User: The target is a halobacterial output domain-containing protein from Natrialbaceae, or one domain of it: MNTDHPTSTPTELPEPPSLRVVEAVAEADGVDPAMLDPPLYEVLDPEALDRLFAPTPTDPSRGTVRFDYRGHEVTVRADGTVDVT

The starting binder is a nanobody: EVQLVESGGGLVQPGGSLRLSCAASGFDISGNYIIGWVRRAPGKGEELVAYIDPQHGITWYADSVKGRFTISADISKNTAYLQMNSLRVEDTAVYYCARADYSGGSGNYFDYWGQGTLVTVSS

Where do they meet?

Reply: The binder's CDR2 and CDR3 loops cover a largely hydrophobic patch including target Leu13, Leu19, Val22 and Pro33, while its framework holds the target's N-terminal stretch. Numbering is sequential along each chain, not by an antibody scheme. All structures and binding outcomes here are computed, with nothing measured.

User: With the start as our baseline, what does the binder mutation Gln55Asp do to affinity?

Reply: Gln55, in CDR2, only grazes target Ala34, Leu36, Pro39 and Tyr41. Aspartate reduces predicted affinity, so it is dropped. The variant cannot be placed reliably, but a charge probably suits this nonpolar surface poorly.

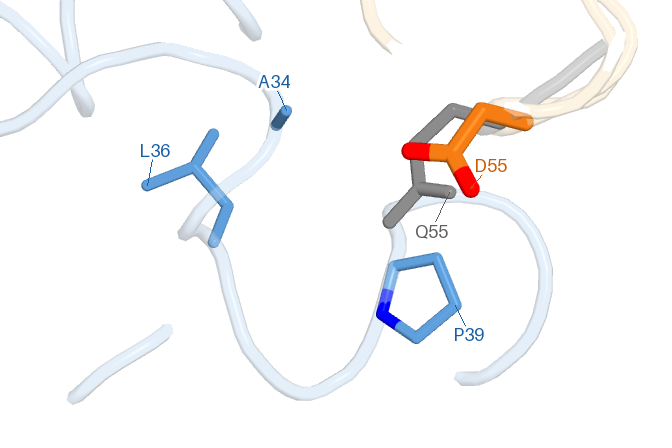
Gln55Asp near target Ala34, Leu36 and Pro39, with the old side chain gray, the new one orange and target residues blue. In every panel, a dashed line is a polar contact in that particular model; a bond that most other predictions lack is treated as absent in the text.

User: Does the His56Ile variant enhance binding?

Reply: His56, in CDR2, nestles among target Val22, Leu36, Pro39 and Leu40, hydrogen-bonding to the backbone of Pro33 and Leu40. Isoleucine reduces predicted binding and leaves the binder's position uncertain. Its side chain cannot make those hydrogen bonds, which may be why.

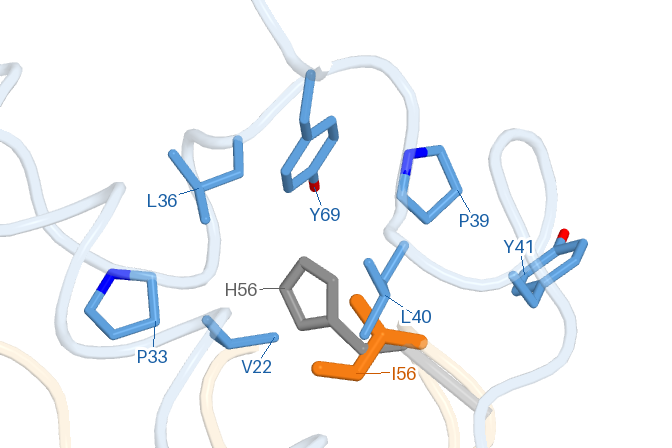
His56Ile laid onto the baseline pose, among target Val22, Pro33, Leu36, Pro39 and Leu40.

User: Should His56Phe, which keeps a ring in that pocket, go into affinity maturation?

Reply: No, it is predicted to undermine binding, and no dependable complex emerges. A ring alone seems insufficient without histidine's hydrogen-bonding nitrogens.

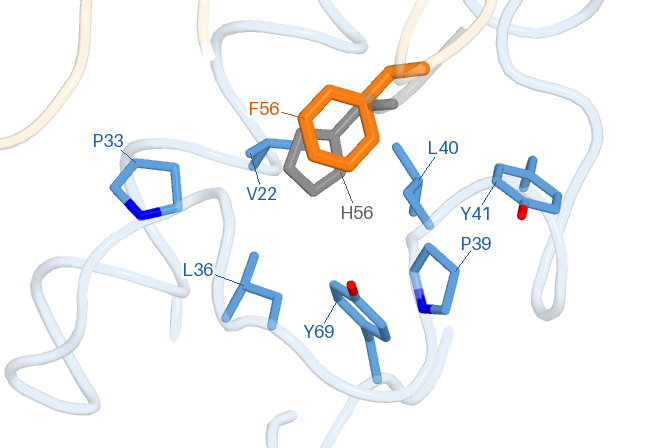
His56Phe among target Val22, Pro33, Leu36, Pro39 and Leu40.

User: Weaker or stronger: Gln55Tyr with His56Ile, changing both the pocket residue and its loosely engaged neighbor?

Reply: Weaker in the prediction, with no trustworthy geometry to inspect. His56Ile is unfavorable alone, and tyrosine does not rescue it.

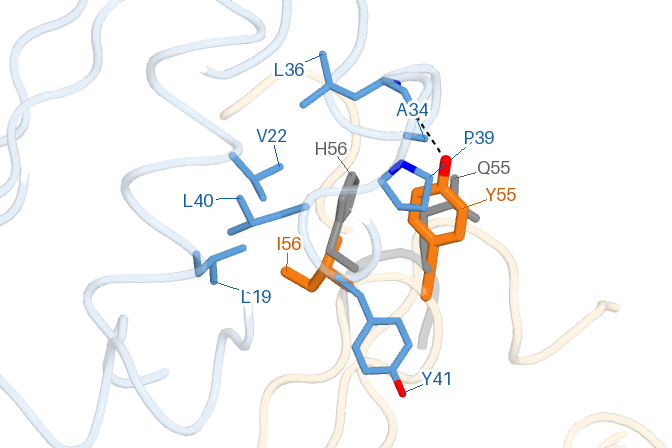
Gln55Tyr and His56Ile near target Val22, Ala34, Leu36, Pro39 and Tyr41.

User: Is the effect of Ile58Tyr with Tyr102Thr positive, negative or null?

Reply: Ile58 in CDR2 rests against target Ser18 and Leu19, and Tyr102 in CDR3 against target Leu19 and Pro33. The predicted effect is strongly negative, and the binding mode is unresolved. Tyrosine may crowd position 58 or threonine may leave a gap, but their effects cannot be separated.

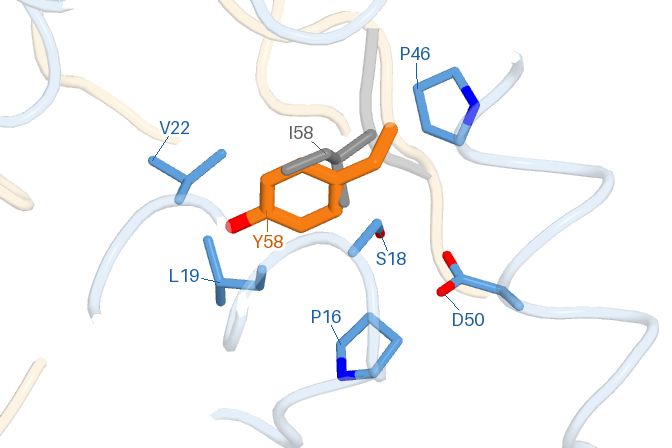
Ile58Tyr laid onto the baseline pose, near target Ser18, Leu19, Val22 and Pro46.

User: Does Gly107Leu push affinity up or down?

Reply: Gly107, in CDR3, just brushes target Glu12. Predicted affinity goes up, making this the baseline. Leu107 lies against target Leu13 and Glu15, and its backbone hydrogen-bonds to target Glu23. Binder Gly104 gains a backbone bond to target Asp32, although binder Ile34 and Asn108 stop packing against Leu13. Leucine probably helps by covering hydrophobic surface that glycine cannot reach.

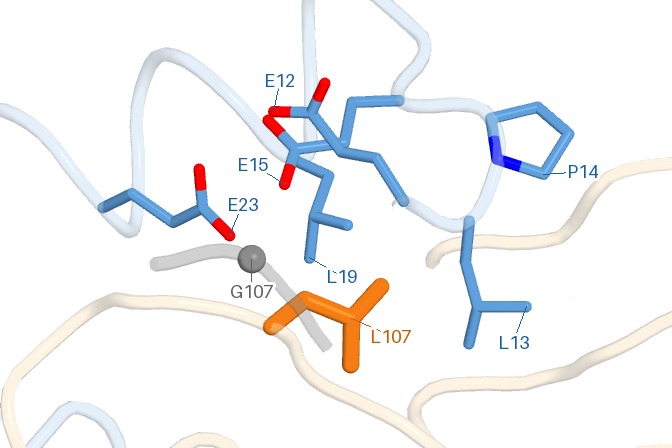
Gly107Leu near target Glu12, Leu13, Glu15 and Glu23.

User: What do Gly57Pro and Leu107Pro together do to affinity?

Reply: Gly57, in CDR2, skims target Tyr41 and Pro46, while Leu107 has the contacts just described. The pair sharply reduces predicted affinity. Pro57 meets target Tyr41, but Pro107 retains only Leu13, and binder His56 loses target Pro39. Proline restricts the backbone and lacks an amide hydrogen, so either loop could be distorted.

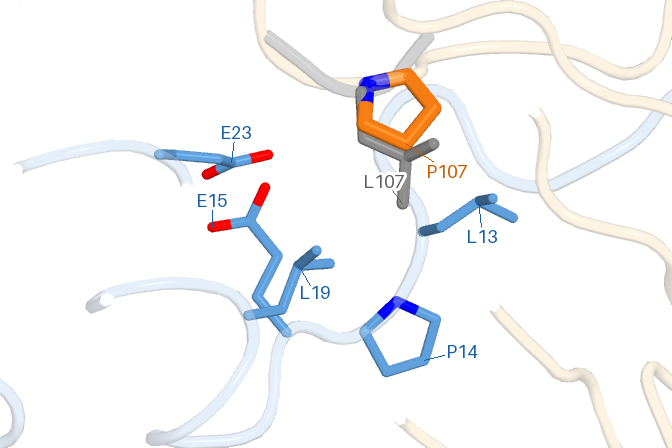
Leu107Pro near target Leu13, Glu15 and Glu23.

User: Does the Gly104Arg variant enhance binding?

Reply: Gly104, in CDR3, bonds through its backbone to target Asp32. Predicted binding is essentially unaltered, so glycine stays. Arginine reaches target Ala26, Gly30 and Val31 and hydrogen-bonds to the Gly30 backbone, but gives up the Asp32 bond. The gains and losses may cancel.

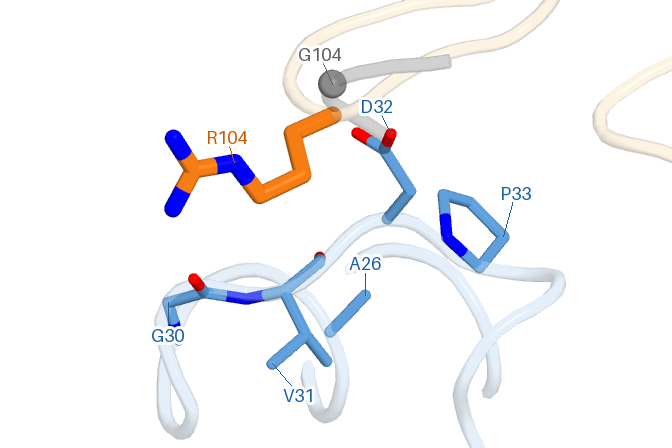
Gly104Arg near target Ala26, Gly30, Val31 and Asp32.

User: Should Gln55Leu go into affinity maturation?

Reply: Gln55 currently makes only glancing contact with target Ala34, Pro39 and Tyr41. Leucine is predicted to boost binding, so yes, it joins the baseline. It settles against Ala34 and Pro39, though binder Leu107 loses its bond to target Glu23. Taken with the aspartate result, this suggests that the spot prefers a nonpolar side chain.

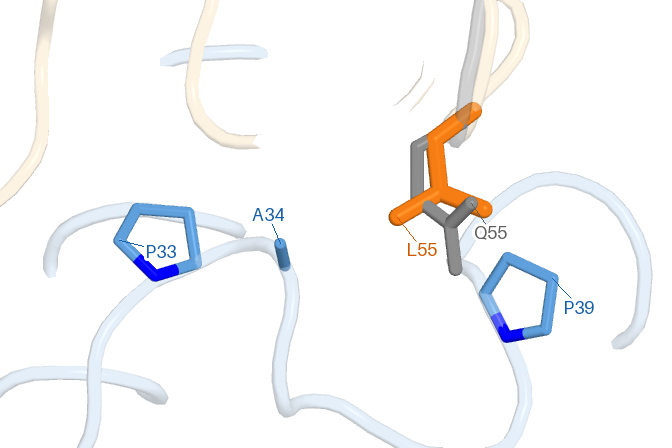
Gln55Leu beside target Pro33, Ala34 and Pro39.

User: Weaker or stronger: the binder with Ser103His and Leu107Ile?

Reply: In CDR3, Ser103 hardly reaches target Asp32, and Leu107 leans on target Leu13. Predicted binding is much weaker. His103 finds no stable partner, while Ile107 touches target Leu13 and Leu19. Binder Asn32, Tyr51 and Leu55 each lose an interaction, suggesting a wider shift that cannot be assigned to either mutation.

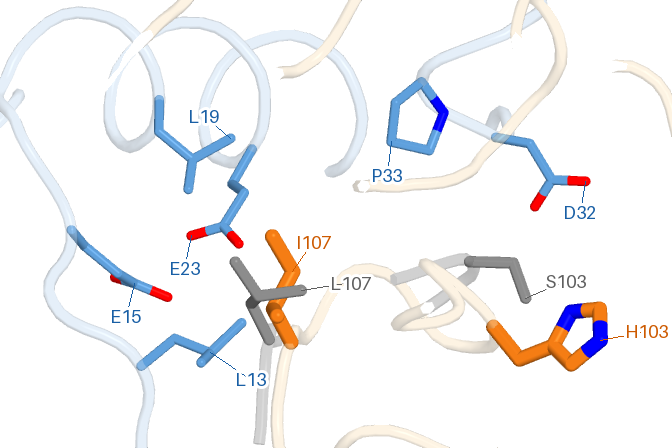
Ser103His and Leu107Ile near target Leu13, Leu19 and Asp32.

User: Is the effect of Asp53His positive, negative or null?

Reply: Asp53, in CDR2, sits at the edge of target Leu19. The computed effect is about null, and the baseline stands. Histidine engages Leu19 no more closely. Binder Tyr102 gains hydrogen bonds to target Glu15 and Glu23, perhaps offset by lost contacts with target Ala34 and Pro39.

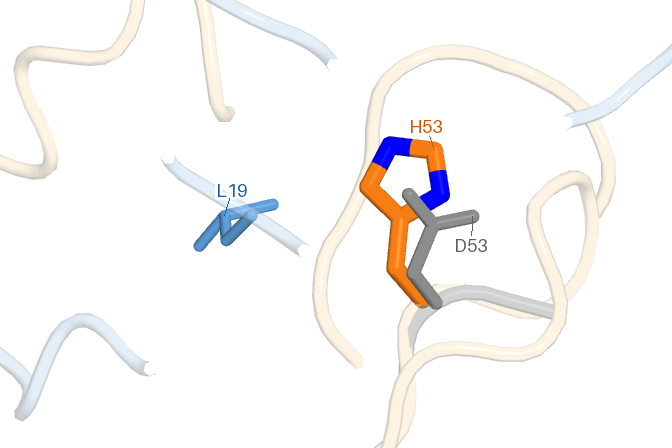
Asp53His beside target Leu19.

User: Does Ser106Tyr push affinity up or down?

Reply: Ser106, in CDR3, lightly brushes target Glu15 and Glu23. Predicted affinity moves in neither direction appreciably, so serine stays. Tyrosine only grazes Glu23, and its ring probably buries little extra surface.

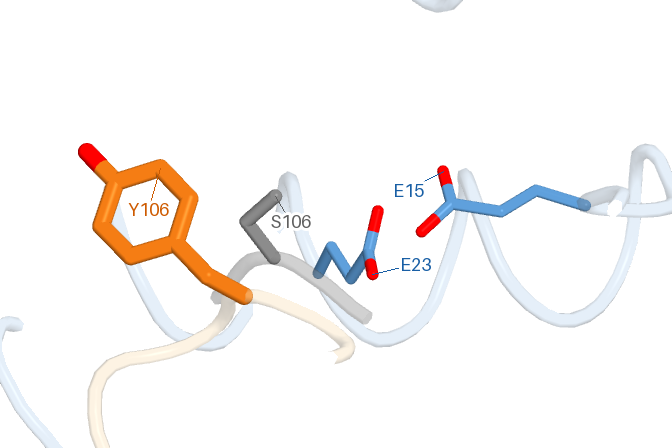
Ser106Tyr near target Glu15 and Glu23.

User: What does Ala100Trp do to affinity?

Reply: Ala100, in CDR3, is just within reach of target Leu13. Tryptophan greatly reduces predicted affinity. It does press against Leu13, but binder Leu107 loses that contact, and binder His56 loses a backbone bond to target Tyr41. The bulky ring may displace its neighbors and shift the interface.

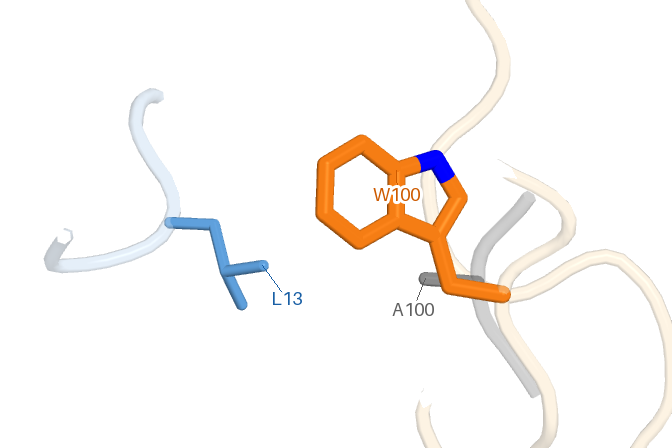
Ala100Trp beside target Leu13.

User: Does His56Ile enhance binding on the current baseline?

Reply: His56 retains its original pocket contacts, plus a backbone-to-backbone bond with target Tyr41. Isoleucine reduces predicted binding severely, again with no reliable placement. The leucines at binder positions 55 and 107 apparently cannot compensate for losing histidine.

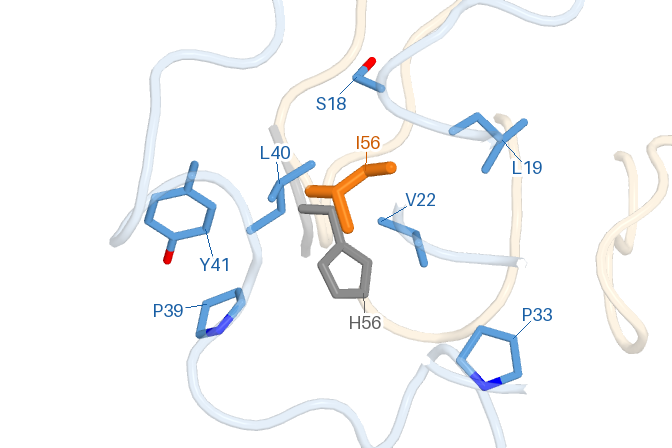
His56Ile among target Val22, Pro33, Pro39, Leu40 and Tyr41.

User: Should Asp53Tyr with Tyr109Arg go into affinity maturation?

Reply: Asp53 scarcely meets target Leu19, and Tyr109 in CDR3 skims target Pro10 and Thr11. The pair is predicted to boost binding, so both enter the baseline. Tyr53 rests on Leu19, while Arg109 only brushes target Thr9. Binder Tyr102 gains packing and a hydrogen bond with target Glu23, though binder Leu55 loses target Pro39. Covering Leu19 is a plausible cause, and arginine may suit this acidic target, but neither mutation is tested alone.

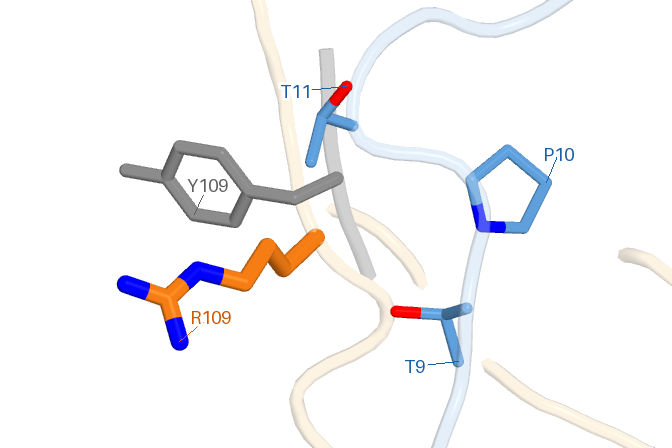
Tyr109Arg near target Thr9, Pro10 and Thr11.

User: Weaker or stronger: the binder with Tyr102Asn and Leu107His?

Reply: Tyr102 contacts target Leu19, Glu23 and Pro33, whereas Leu107 now has no consistent partner. Predicted binding is neither weaker nor stronger to any clear degree, so the baseline holds. Asn102 largely withdraws, while His107 lies against target Leu13, Glu15 and Leu19, hydrogen-bonding to Glu15 and the Leu13 backbone. One position may recover what the other loses.

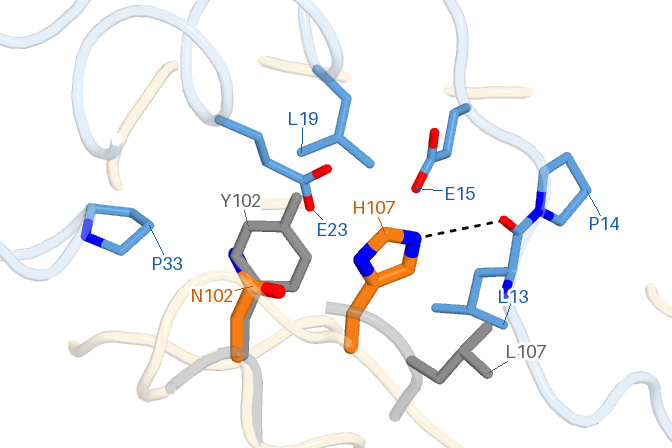
Tyr102Asn and Leu107His near target Leu13, Glu15, Leu19, Glu23 and Pro33, with the old binder laid onto the new pose.

User: Is the effect of His56Met with Ile58Leu positive, negative or null?

Reply: His56 still packs and hydrogen-bonds in its pocket, and Ile58 sits against target Ser18 and Leu19. The predicted effect is strongly negative. Met56 touches target Val22, Leu36 and Pro39 but makes none of the hydrogen bonds, while Leu58 keeps isoleucine's partners and adds target Pro46. The missing bonds are the likelier cause, given the other His56 variants, though Leu58 may contribute.

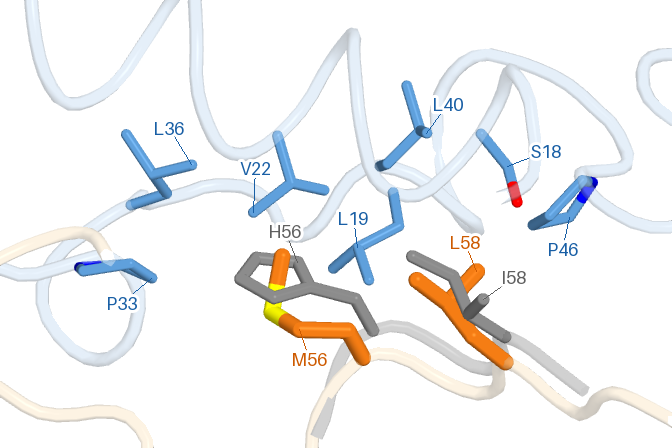
His56Met and Ile58Leu near target Ser18, Leu19, Val22, Leu36 and Pro46.

User: Which design is best overall?

Reply: The one carrying Asp53Tyr, Gln55Leu, Gly107Leu and Tyr109Arg. Its predicted binding is far better than the start's, with moderate confidence in the modelled interface.

Its sequence is: EVQLVESGGGLVQPGGSLRLSCAASGFDISGNYIIGWVRRAPGKGEELVAYIYPLHGITWYADSVKGRFTISADISKNTAYLQMNSLRVEDTAVYYCARADYSGGSLNRFDYWGQGTLVTVSS

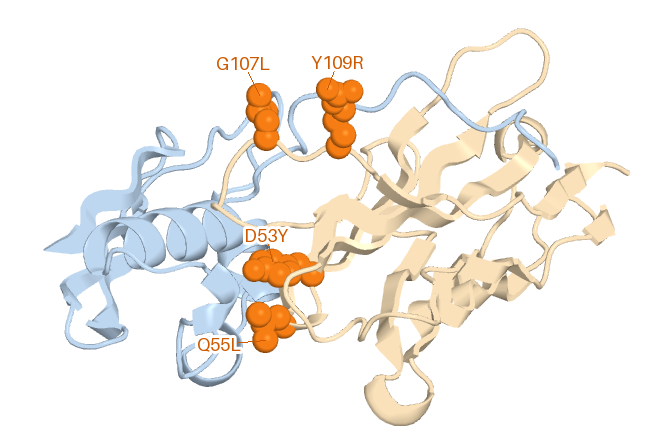
The final complex, with the target pale blue, the binder pale orange and side chains that differ from the start as orange spheres.

User: What does this target want from a binder?

Reply: The predictions most consistently favor histidine at binder position 56, which fits among target Val22, Leu36, Pro39 and Leu40 while hydrogen-bonding to the backbone. Around it they favor nonpolar coverage, with Leu55 on target Ala34, and Ile58 and Tyr53 on target Leu19. Support for Tyr53 comes only in combination with Arg109.

In CDR3 they favor a small residue at 100 and leucine over glycine at 107, although that leucine's contacts fade in the final model. Tyr102 bridges target Leu19, Glu23 and Pro33, but Asn102 with His107 does about as well. In the framework, Arg40 forms a salt bridge with target Asp4, and Tyr96 and Trp113 cover target His5 and Pro6, though no variant tests these.

The predictions argue against purely hydrophobic replacements for His56, aspartate at 55, tryptophan at 100 and paired prolines at 57 and 107. Ser103His with Leu107Ile also fares badly, as do both pairs that alter Ile58. A new contact is best judged alongside the contacts it displaces.